# Sequence changes in a minibinder against a periplasmic binding fold protein

The target is the periplasmic binding fold domain-containing protein from Alphaproteobacteria, possibly one domain of it.

Target sequence: MIGDAANGRVHGEGYRDHVVESRREIQMGVGATRVGAVRRVICASPDYLARRGVPRQPEDLSQHDGISFQGFATAPEWRYRRDGAAFTIEPRPKFAVNTTEAAIQAAIAGIGIIRVLSYQISDQLRSGALDELLTDFAPEPLPVNVIHGPADPLPLKVRCFLDWIVLSLRAQMAY

Starting minibinder sequence: MKLRILSVEETDQDFYRVTFEAEDGEKLIANWPANPELLSKLQNADYLIIYSDGGHVSDEFVKN

Predicted structure:
């Protein structure tokens, strides 16, 4: 039986790590290696922005249309940071999707604003099909961690896995 | 190296949790940022094989 919560290293390690805790038993002596981080972004198509205007601050989102995700037990909030404070504001729900690809296509079609991981729209940002919004208010990137057994030096199998995951994540998140 | 794919859990929009088991029984767990292509490979395979040769790393997903 595996999958118990991983807060054996105490609470307060900064972020909430989806891997480490919520769900499985705490083990003495586990190790964790940070292998990267991801950035959340909000974006919309130029056609949408031409029609509805460009939000200049998070509070402007109350007058904008949002594309929301459904079917998840926990939906990440639309988080922002201003003057050292974190807060959340979401656009009005207008269209609901179950996949990131559907969200991206709806945003390209001008239906509304989406919140996704930046590497998921690299092509669209590069081509200009989508414009990133509210960049001055972006929250801290989210860490990506690997949980493994403690050791010094790390066993070959763990080092091999870490090498693979770091290379895979770099290719995936090429920003 | 050969890893058994024990579980892939889609817990939210941005991440899924992947649990692997090494041949000696050790669990390796990662909170993987969403990647539909990789998710499909993980869900349709029993094992991940990682090859490491002179600083080059490659992989193979195997269904038994």
């Amino acid at each position: 039986m595996i999958g118990d919560a991983a807060n054996g290293r105490v609470h307060g390690e900064g972020y909430r790590d989806h891997v480490v805790e919520s769900r499985r038993e705490i083990q003495m002596g586990v190790g964790a290696t940070r292998v990267g981080a991801v950035r959340r972004v909000i974006c919309a198509s130029p056609d949408y922005l031409a029609r509805r205007g460009v939000p200049r601050q998070p509070e402007d989102l109350s007058q904008h249309d949002g594309i929301s995700f459904q079917g998840f037990a926990t939906a990440p909030e639309w988080r922002y940071r201003r003057d050292g404070a974190a807060f959340t504001i979401e656009p009005r729900p207008k269209f609901a999707v179950n996949t990131t690809e559907a969200a991206i296509q709806a945003a390209i079609a001008g239906i509304g604003i989406i919140r996704v991981l930046s590497y998921q729209i690299s092509d669209q940002l590069r081509s200009g099909a989508l414009d990133e919004l509210l960049t001055d208010f972006a929250p801290e990137p989210l860490p990506v961690n690997v949980i493994h057994g403690p050791a010094d030096p790390l066993p070959l199998k763990v080092r091999c896995f870490l090498d693979w995951i770091v290379l895979s994540l770099r290719a995936q998140m090429a920003y | 190296m050969k890893l058994r794919i024990l579980s892939v859990e889609e817990t939210d929009q941005d991440f899924y949790r992947v649990t692997f088991e090494a041949e000696d029984g050790e669990k390796l767990i990662a909170n993987w940022p969403a990647n539909p292509e990789l998710l499909s490979k993980l869900q349709n395979a029993d094992y991940l094989i990682i090859y490491s040769d002179g600083g080059h790393v490659s992989d193979e997903f195997v269904k038994n």

The structures and binding outcomes below are all computed estimates of interface quality; no experiment stands behind them.

## F15Y/L48A

Binding strength for the F15Y/L48A variant seems far lower than for the starting design, the first incumbent. F15, on the binder's second strand, packs on target H18 and L142; Y15 keeps only H18. On strand 4, A48 still touches W164, as L48 does. The pose shifts, and D14 of the binder loses its salt bridge with R115. Tyrosine's polar hydroxyl may suit the greasy L142 poorly, but the two mutations are not separated here. The incumbent stays.

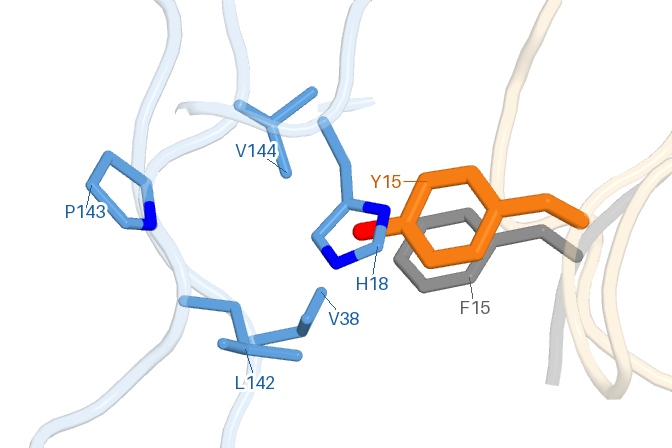
Close-up of F15Y, with the old side chain in gray, the new one in orange and target residues H18, V38, L142, P143 and V144 in blue. Dashes in these pictures mark polar contacts in a single prediction; the text counts only contacts that most of the models share.

## D14S/D59A

With D14S/D59A, the binder likely ranks below the incumbent. D14, in the loop before strand 2, forms salt bridges with target R40 and R115 and packs on L117. S14 replaces these with hydrogen bonds to T100 and Q120. On strand 5, A59 still packs on W164 but loses the hydrogen bond D59 makes to it. The likeliest reason is the loss of a negative charge facing two arginines, though D59A may contribute. The starting design remains the incumbent.

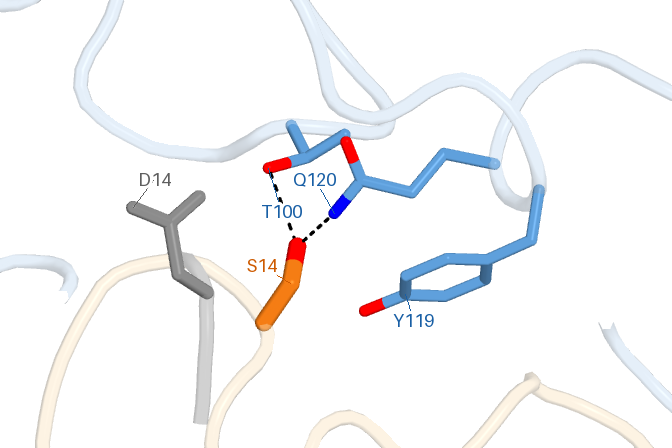
Close-up of D14S, with the old binder laid onto the new pose and target residues T100, Y119 and Q120 shown.

## K27N/N31T

Our model estimates that K27N/N31T diminishes binding. Both positions are on strand 3. K27 makes only marginal contact with target I147 and H148, and N27 makes none that lasts. N31 pairs backbone to backbone with N145 and packs on V19, whereas T31 only grazes H18 and V19. The lost strand pairing may account for the drop, although threonine can form such bonds too, so the contacts do not say why it goes. Neither mutation is kept.

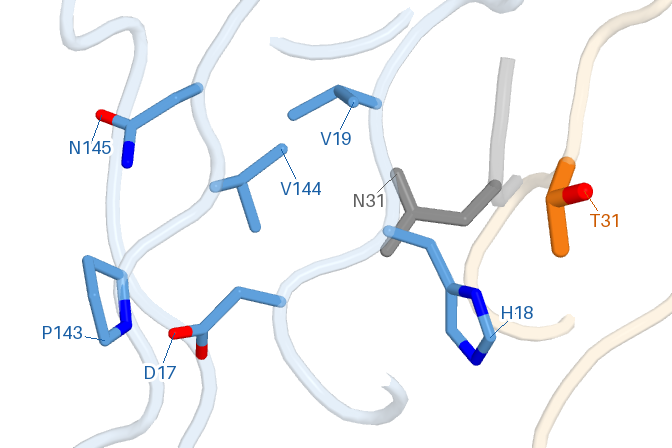
Close-up of N31T, with target residues D17, H18, V19, P143, V144 and N145.

## L28D/I29F

The L28D/I29F variant shows sharply reduced predicted binding to the target. In the incumbent, L28 on strand 3 packs on target H148 and F161, while its neighbor I29 pairs backbone to backbone with I147. For the variant, the model settles on no reliable placement, so its new contacts cannot be read. A charged aspartate in place of a greasy leucine beside F161 is a plausible cause, but I29F could be as much to blame. The incumbent is unchanged.

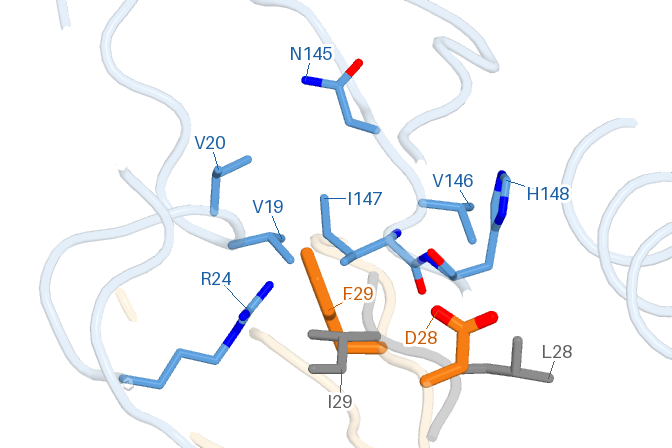
Close-up of L28D and I29F, with the variant laid onto the earlier design's pose and target residues V19, V20, R24, N145, V146, I147 and H148.

## L48M

With L48M, binding is predicted to improve. The residue sits on strand 4 and packs on target W164 both before and after. The only other change noted is a loss: binder F20 no longer touches W164. Methionine is long, flexible and still nonpolar, which may suit the broad tryptophan, but the contacts themselves do not explain the gain. L48M is carried forward as the new incumbent.

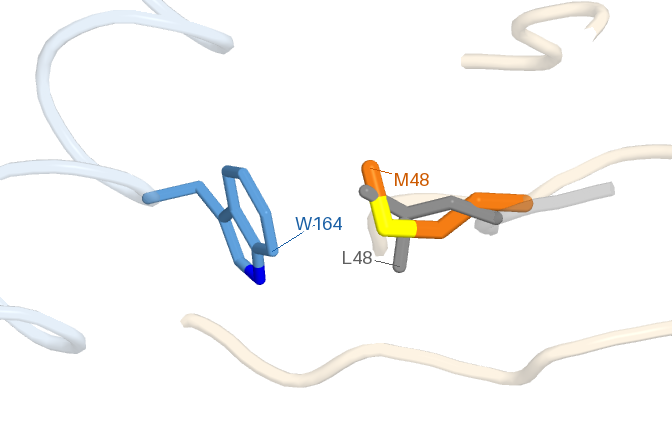
Close-up of L48M against target residue W164.

## F15L/I29F

Swapping in F15L/I29F is predicted to leave the binder a much weaker binder of the target. F15 now packs on target V38 and L142, but L15 holds no steady contact. F29 gives up the backbone pairing with I147, pairing with H18 instead and packing on D17. The pose shifts, and binder W32 loses its hydrogen bond to Q172. Leucine lacks phenylalanine's size and aromatic ring, which may leave the V38/L142 patch uncovered; the share due to I29F is unknown. The L48M design stays in place.

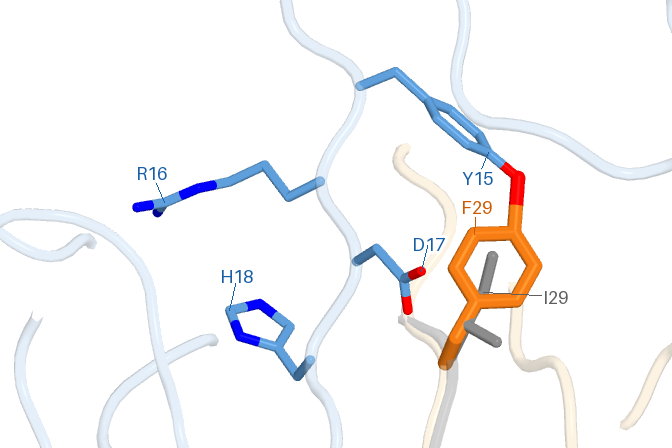
Close-up of I29F, with the old binder laid onto the new pose and target residues Y15, R16, D17 and H18.

## Q13V/P33M

Binding strength for the Q13V/P33M variant seems far lower than for the incumbent. In the loop after strand 1, Q13 packs on target F69 and P76; V13 packs on F69 and F72. At the end of strand 3, P33 packs on V38, Y119, V144 and L169, and its backbone bonds to Q172. M33 keeps V38 and Y119 and adds M173, but loses the rest. The pose shifts, and binder F15 leaves V38 and L142. The loss of nonpolar contact around P33 and F15 may explain the result, without showing which mutation starts it. Neither is kept.

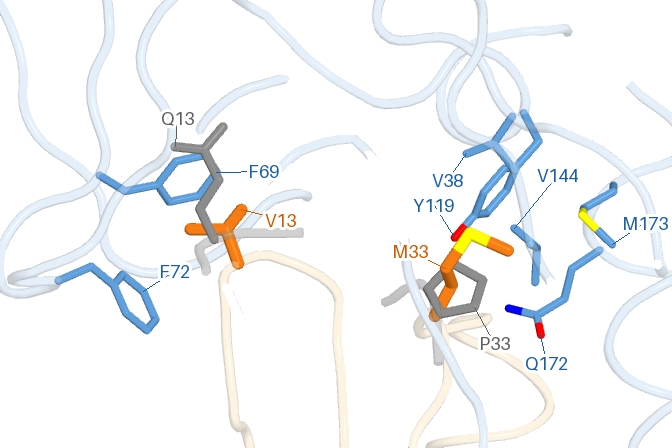
Close-up of Q13V and P33M, with target residues V38, F69, F72, Y119, V144, Q172 and M173.

## L28V

With L28V, the binder likely ranks alongside the incumbent. V28 still packs on target F161 but no longer reaches H148, and binder E26 loses its salt bridge with K157. Valine is shorter than leucine yet equally nonpolar, which may be enough beside F161. With no predicted gain, L28 is retained.

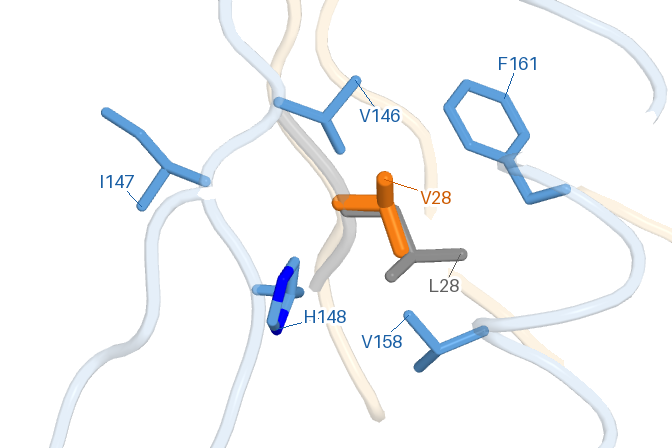
Close-up of L28V, with target residues V146, I147, H148, V158 and F161.

## A30V/A34H

Our model estimates that A30V/A34H boosts binding. A30, on strand 3, only brushes target N145, V146 and I165; V30 packs firmly on V146 and I165. In the loop that follows, H34 keeps the backbone hydrogen bonds to Y119 and Q172 that A34 makes. The E26 salt bridge with K157 is absent here. The extra nonpolar surface of valine is a reasonable source of the gain, but the pair is tested only together. Both mutations join L48M in the new incumbent.

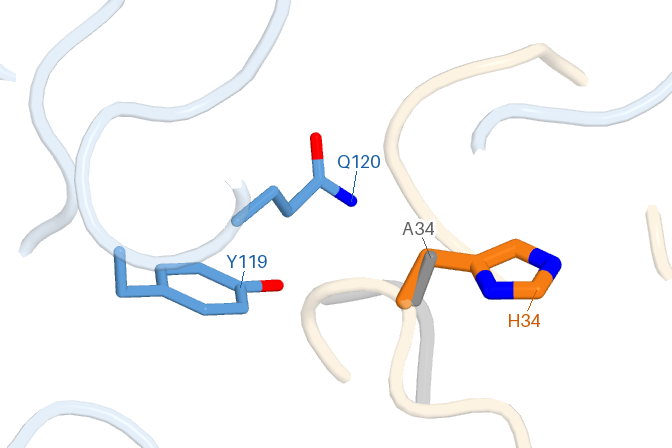
Close-up of A34H, with target residues Y119 and Q120.

## L28M/P36F

The L28M/P36F variant shows essentially unchanged predicted binding to the target. M28 retains L28's packing on target V158 and F161 but loses H148. P36, at the start of the binder's helix, makes slight contact with E101, and F36 makes none that lasts. Binder N35 also loses its hydrogen bond to Q172. Methionine, like leucine, is nonpolar, consistent with a small effect at position 28. The incumbent stands.

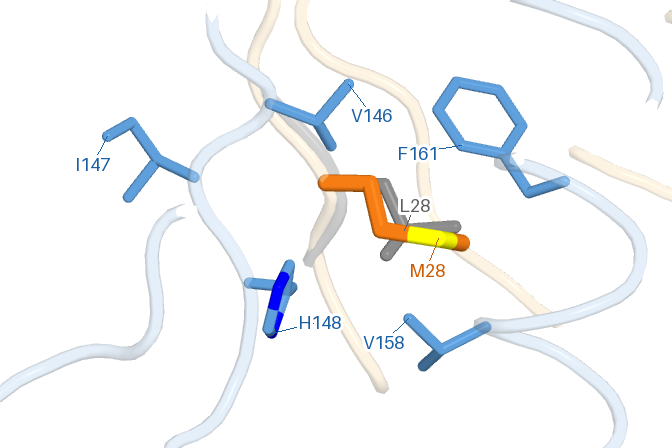
Close-up of L28M, with target residues V146, I147, H148, V158 and F161.

## E10Q

With E10Q, binding is predicted to hold steady. E10, on strand 1, only skims target F72, while Q10 packs on it. In exchange, binder Q13 loses its contact with P76. Removing the charge may help glutamine sit against the aromatic ring, but that brings no predicted advantage overall. E10 is retained.

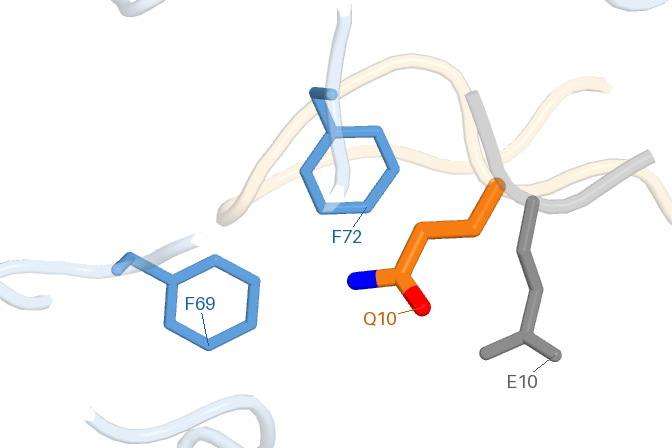
Close-up of E10Q, with target residues F69 and F72.

## T11Y/V30W

Swapping in T11Y/V30W is predicted to leave the binder a much weaker binder of the target. On strand 1, T11 has marginal contact with target F72 and T74; Y11 has only a marginal touch on F72. W30 keeps V146 and I165 and adds V19 and F161. Yet the pose shifts: binder D14 loses its salt bridge with R115, and F15 trades L142 for V20. Tryptophan may simply be too large for this site, so that its added contacts cost others, though T11Y is not ruled out. Neither mutation is carried forward.

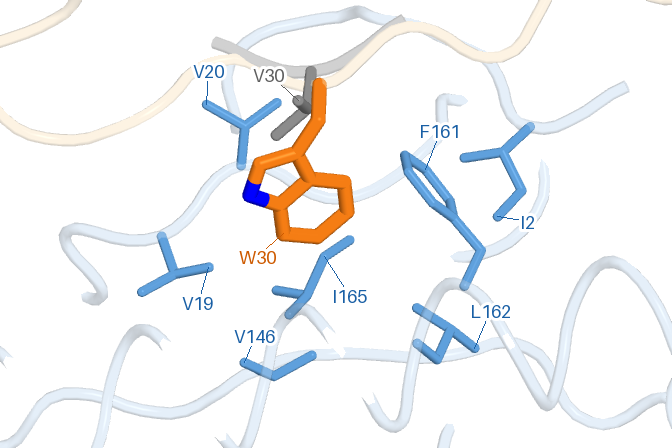
Close-up of V30W, with the old binder laid onto the new pose and target residues I2, V19, V20, V146, F161, L162 and I165.

## D14G/M48I

Binding strength for the D14G/M48I variant seems far lower than for the incumbent. D14 packs on target P76 and L117 and forms a salt bridge with R115; G14 has no side chain to replace this and merely grazes T100 and Q120. I48 still packs on W164, as M48 does. The lost negative charge is the likelier cause, but M48I cannot be cleared. The incumbent keeps both D14 and M48.

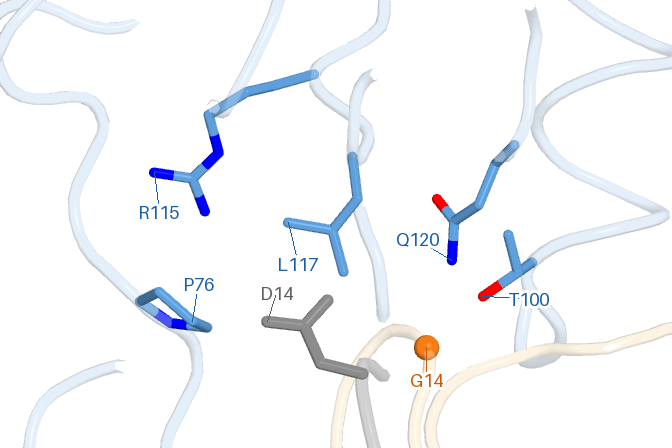
Close-up of D14G, with target residues P76, T100, R115, L117 and Q120.

## V30H

With V30H, the binder likely ranks far below the incumbent. H30 still packs on target I165 but exchanges V146 for F161. The pose shifts, binder D14 loses its salt bridge with R115, and F15 loses L142. Here the mutation acts alone: a polar histidine probably suits this nonpolar spot less well than valine. V30 stays.

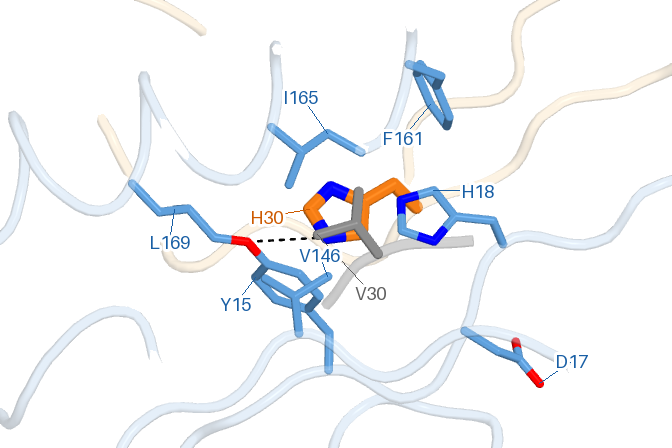
Close-up of V30H, with target residues Y15, D17, H18, V146, F161, I165 and L169.

## T11I/S52H

Our model estimates that T11I/S52H boosts binding. I11 loses even the marginal contact T11 has with target F72 and T74. On strand 4, S52 barely reaches C160, while H52 packs on C160 and D163 and hydrogen-bonds to D163. The new contacts point to S52H, since a polar histidine can pair with an acidic residue, but neither mutation is tested alone. Both enter the new incumbent.

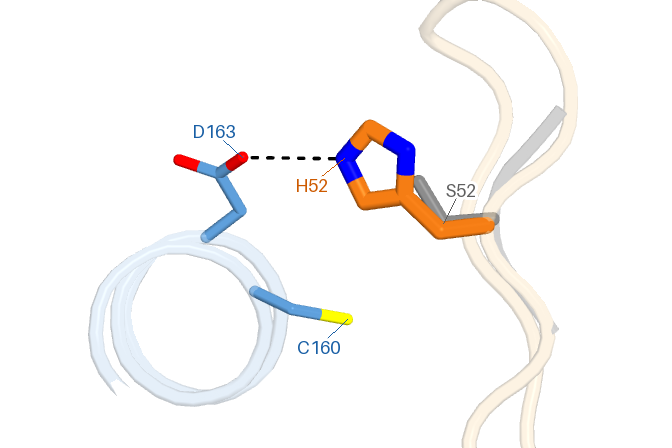
Close-up of S52H, with target residues C160 and D163.

## P36Y/V57L

The P36Y/V57L variant shows essentially unchanged predicted binding to the target. Y36 packs on target T100 and hydrogen-bonds to its backbone. On strand 5, L57 keeps V57's packing on W164 and L167 and adds D163. Meanwhile H52 loses its hydrogen bond to D163, and M1 its contact with F161. These gains and losses may offset each other. The incumbent stays.

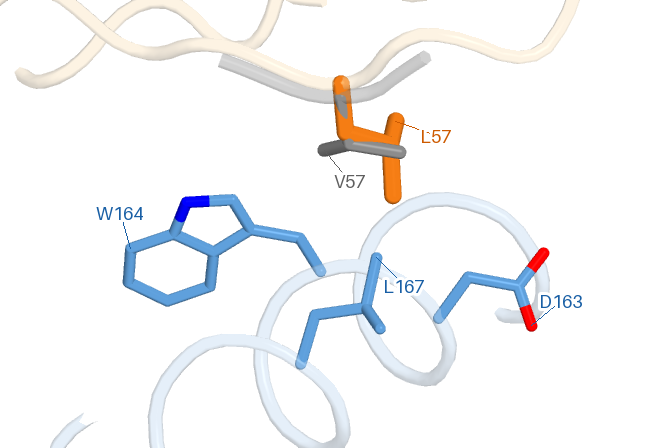
Close-up of V57L, with target residues D163, W164 and L167.

## D14R

With D14R, binding is predicted to weaken sharply. D14 holds target R40 and R115 through salt bridges and packs on L117; R14 keeps no steady contact. The pose shifts, and binder F15 loses V38. A positive charge facing two arginines should be repelled, which fits the result of this lone mutation. D14 remains.

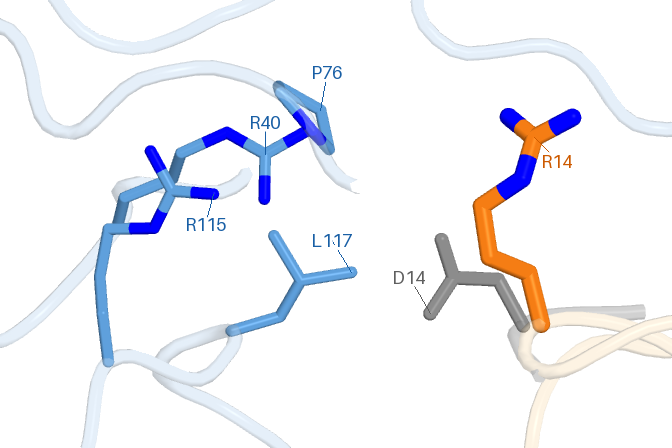
Close-up of D14R, with target residues R40, P76, R115 and L117.

## D14M

Swapping in D14M is predicted to leave the binder a much weaker binder of the target. M14 still packs on target L117 but cannot form the salt bridges with R40 and R115. The pose shifts, and F15 loses both V38 and L142. Nonpolar packing apparently does not make up for the missing negative charge. The incumbent is retained.

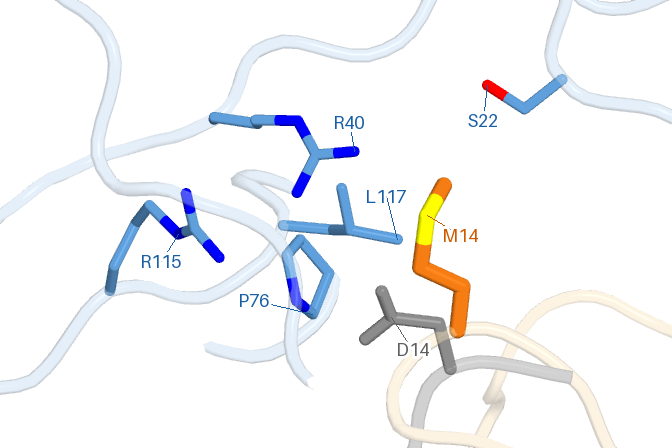
Close-up of D14M, with target residues S22, R40, P76, R115 and L117.

## The best design

The overall best is the T11I/S52H design, which also carries L48M and A30V/A34H. It is predicted to rank far above the starting design.

Best binder sequence: MKLRILSVEEIDQDFYRVTFEAEDGEKLIVNWPHNPELLSKLQNADYMIIYHDGGHVSDEFVKN

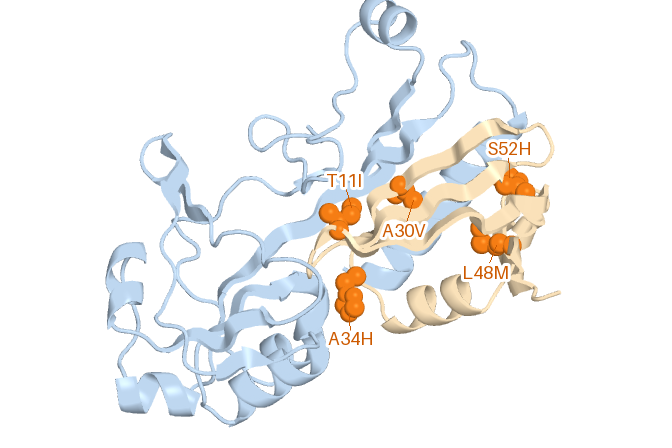
The whole final complex, with the target in pale blue, the binder in pale orange and the side chains that differ from the start as orange spheres.

## What this target wants from a binder

The predictions favor an acidic residue at binder position 14, facing target R40 and R115. Arginine and methionine each fail there alone, and serine and glycine fail alongside other mutations. Next to it, position 15 appears to want phenylalanine against V38 and L142; tyrosine and leucine both do badly, though only in pairs.

Strand 3 favors nonpolar side chains of moderate size. At position 30, valine is preferred over histidine, and tryptophan fares poorly in a pair. Position 28 accepts leucine, valine or, in a pair, methionine against F161; aspartate is best avoided, with the caveat that it is tested only with I29F. Keeping I29, N31 and P33 also looks prudent, since every variant that changes them is predicted to be weaker, always with a second mutation present.

Around W164, methionine is favored at position 48, while D59 adds a hydrogen bond worth keeping. Histidine at position 52 is a promising partner for D163, though its benefit is not separated from T11I. Positions 10 and 36 look tolerant, and changes there bring no predicted gain.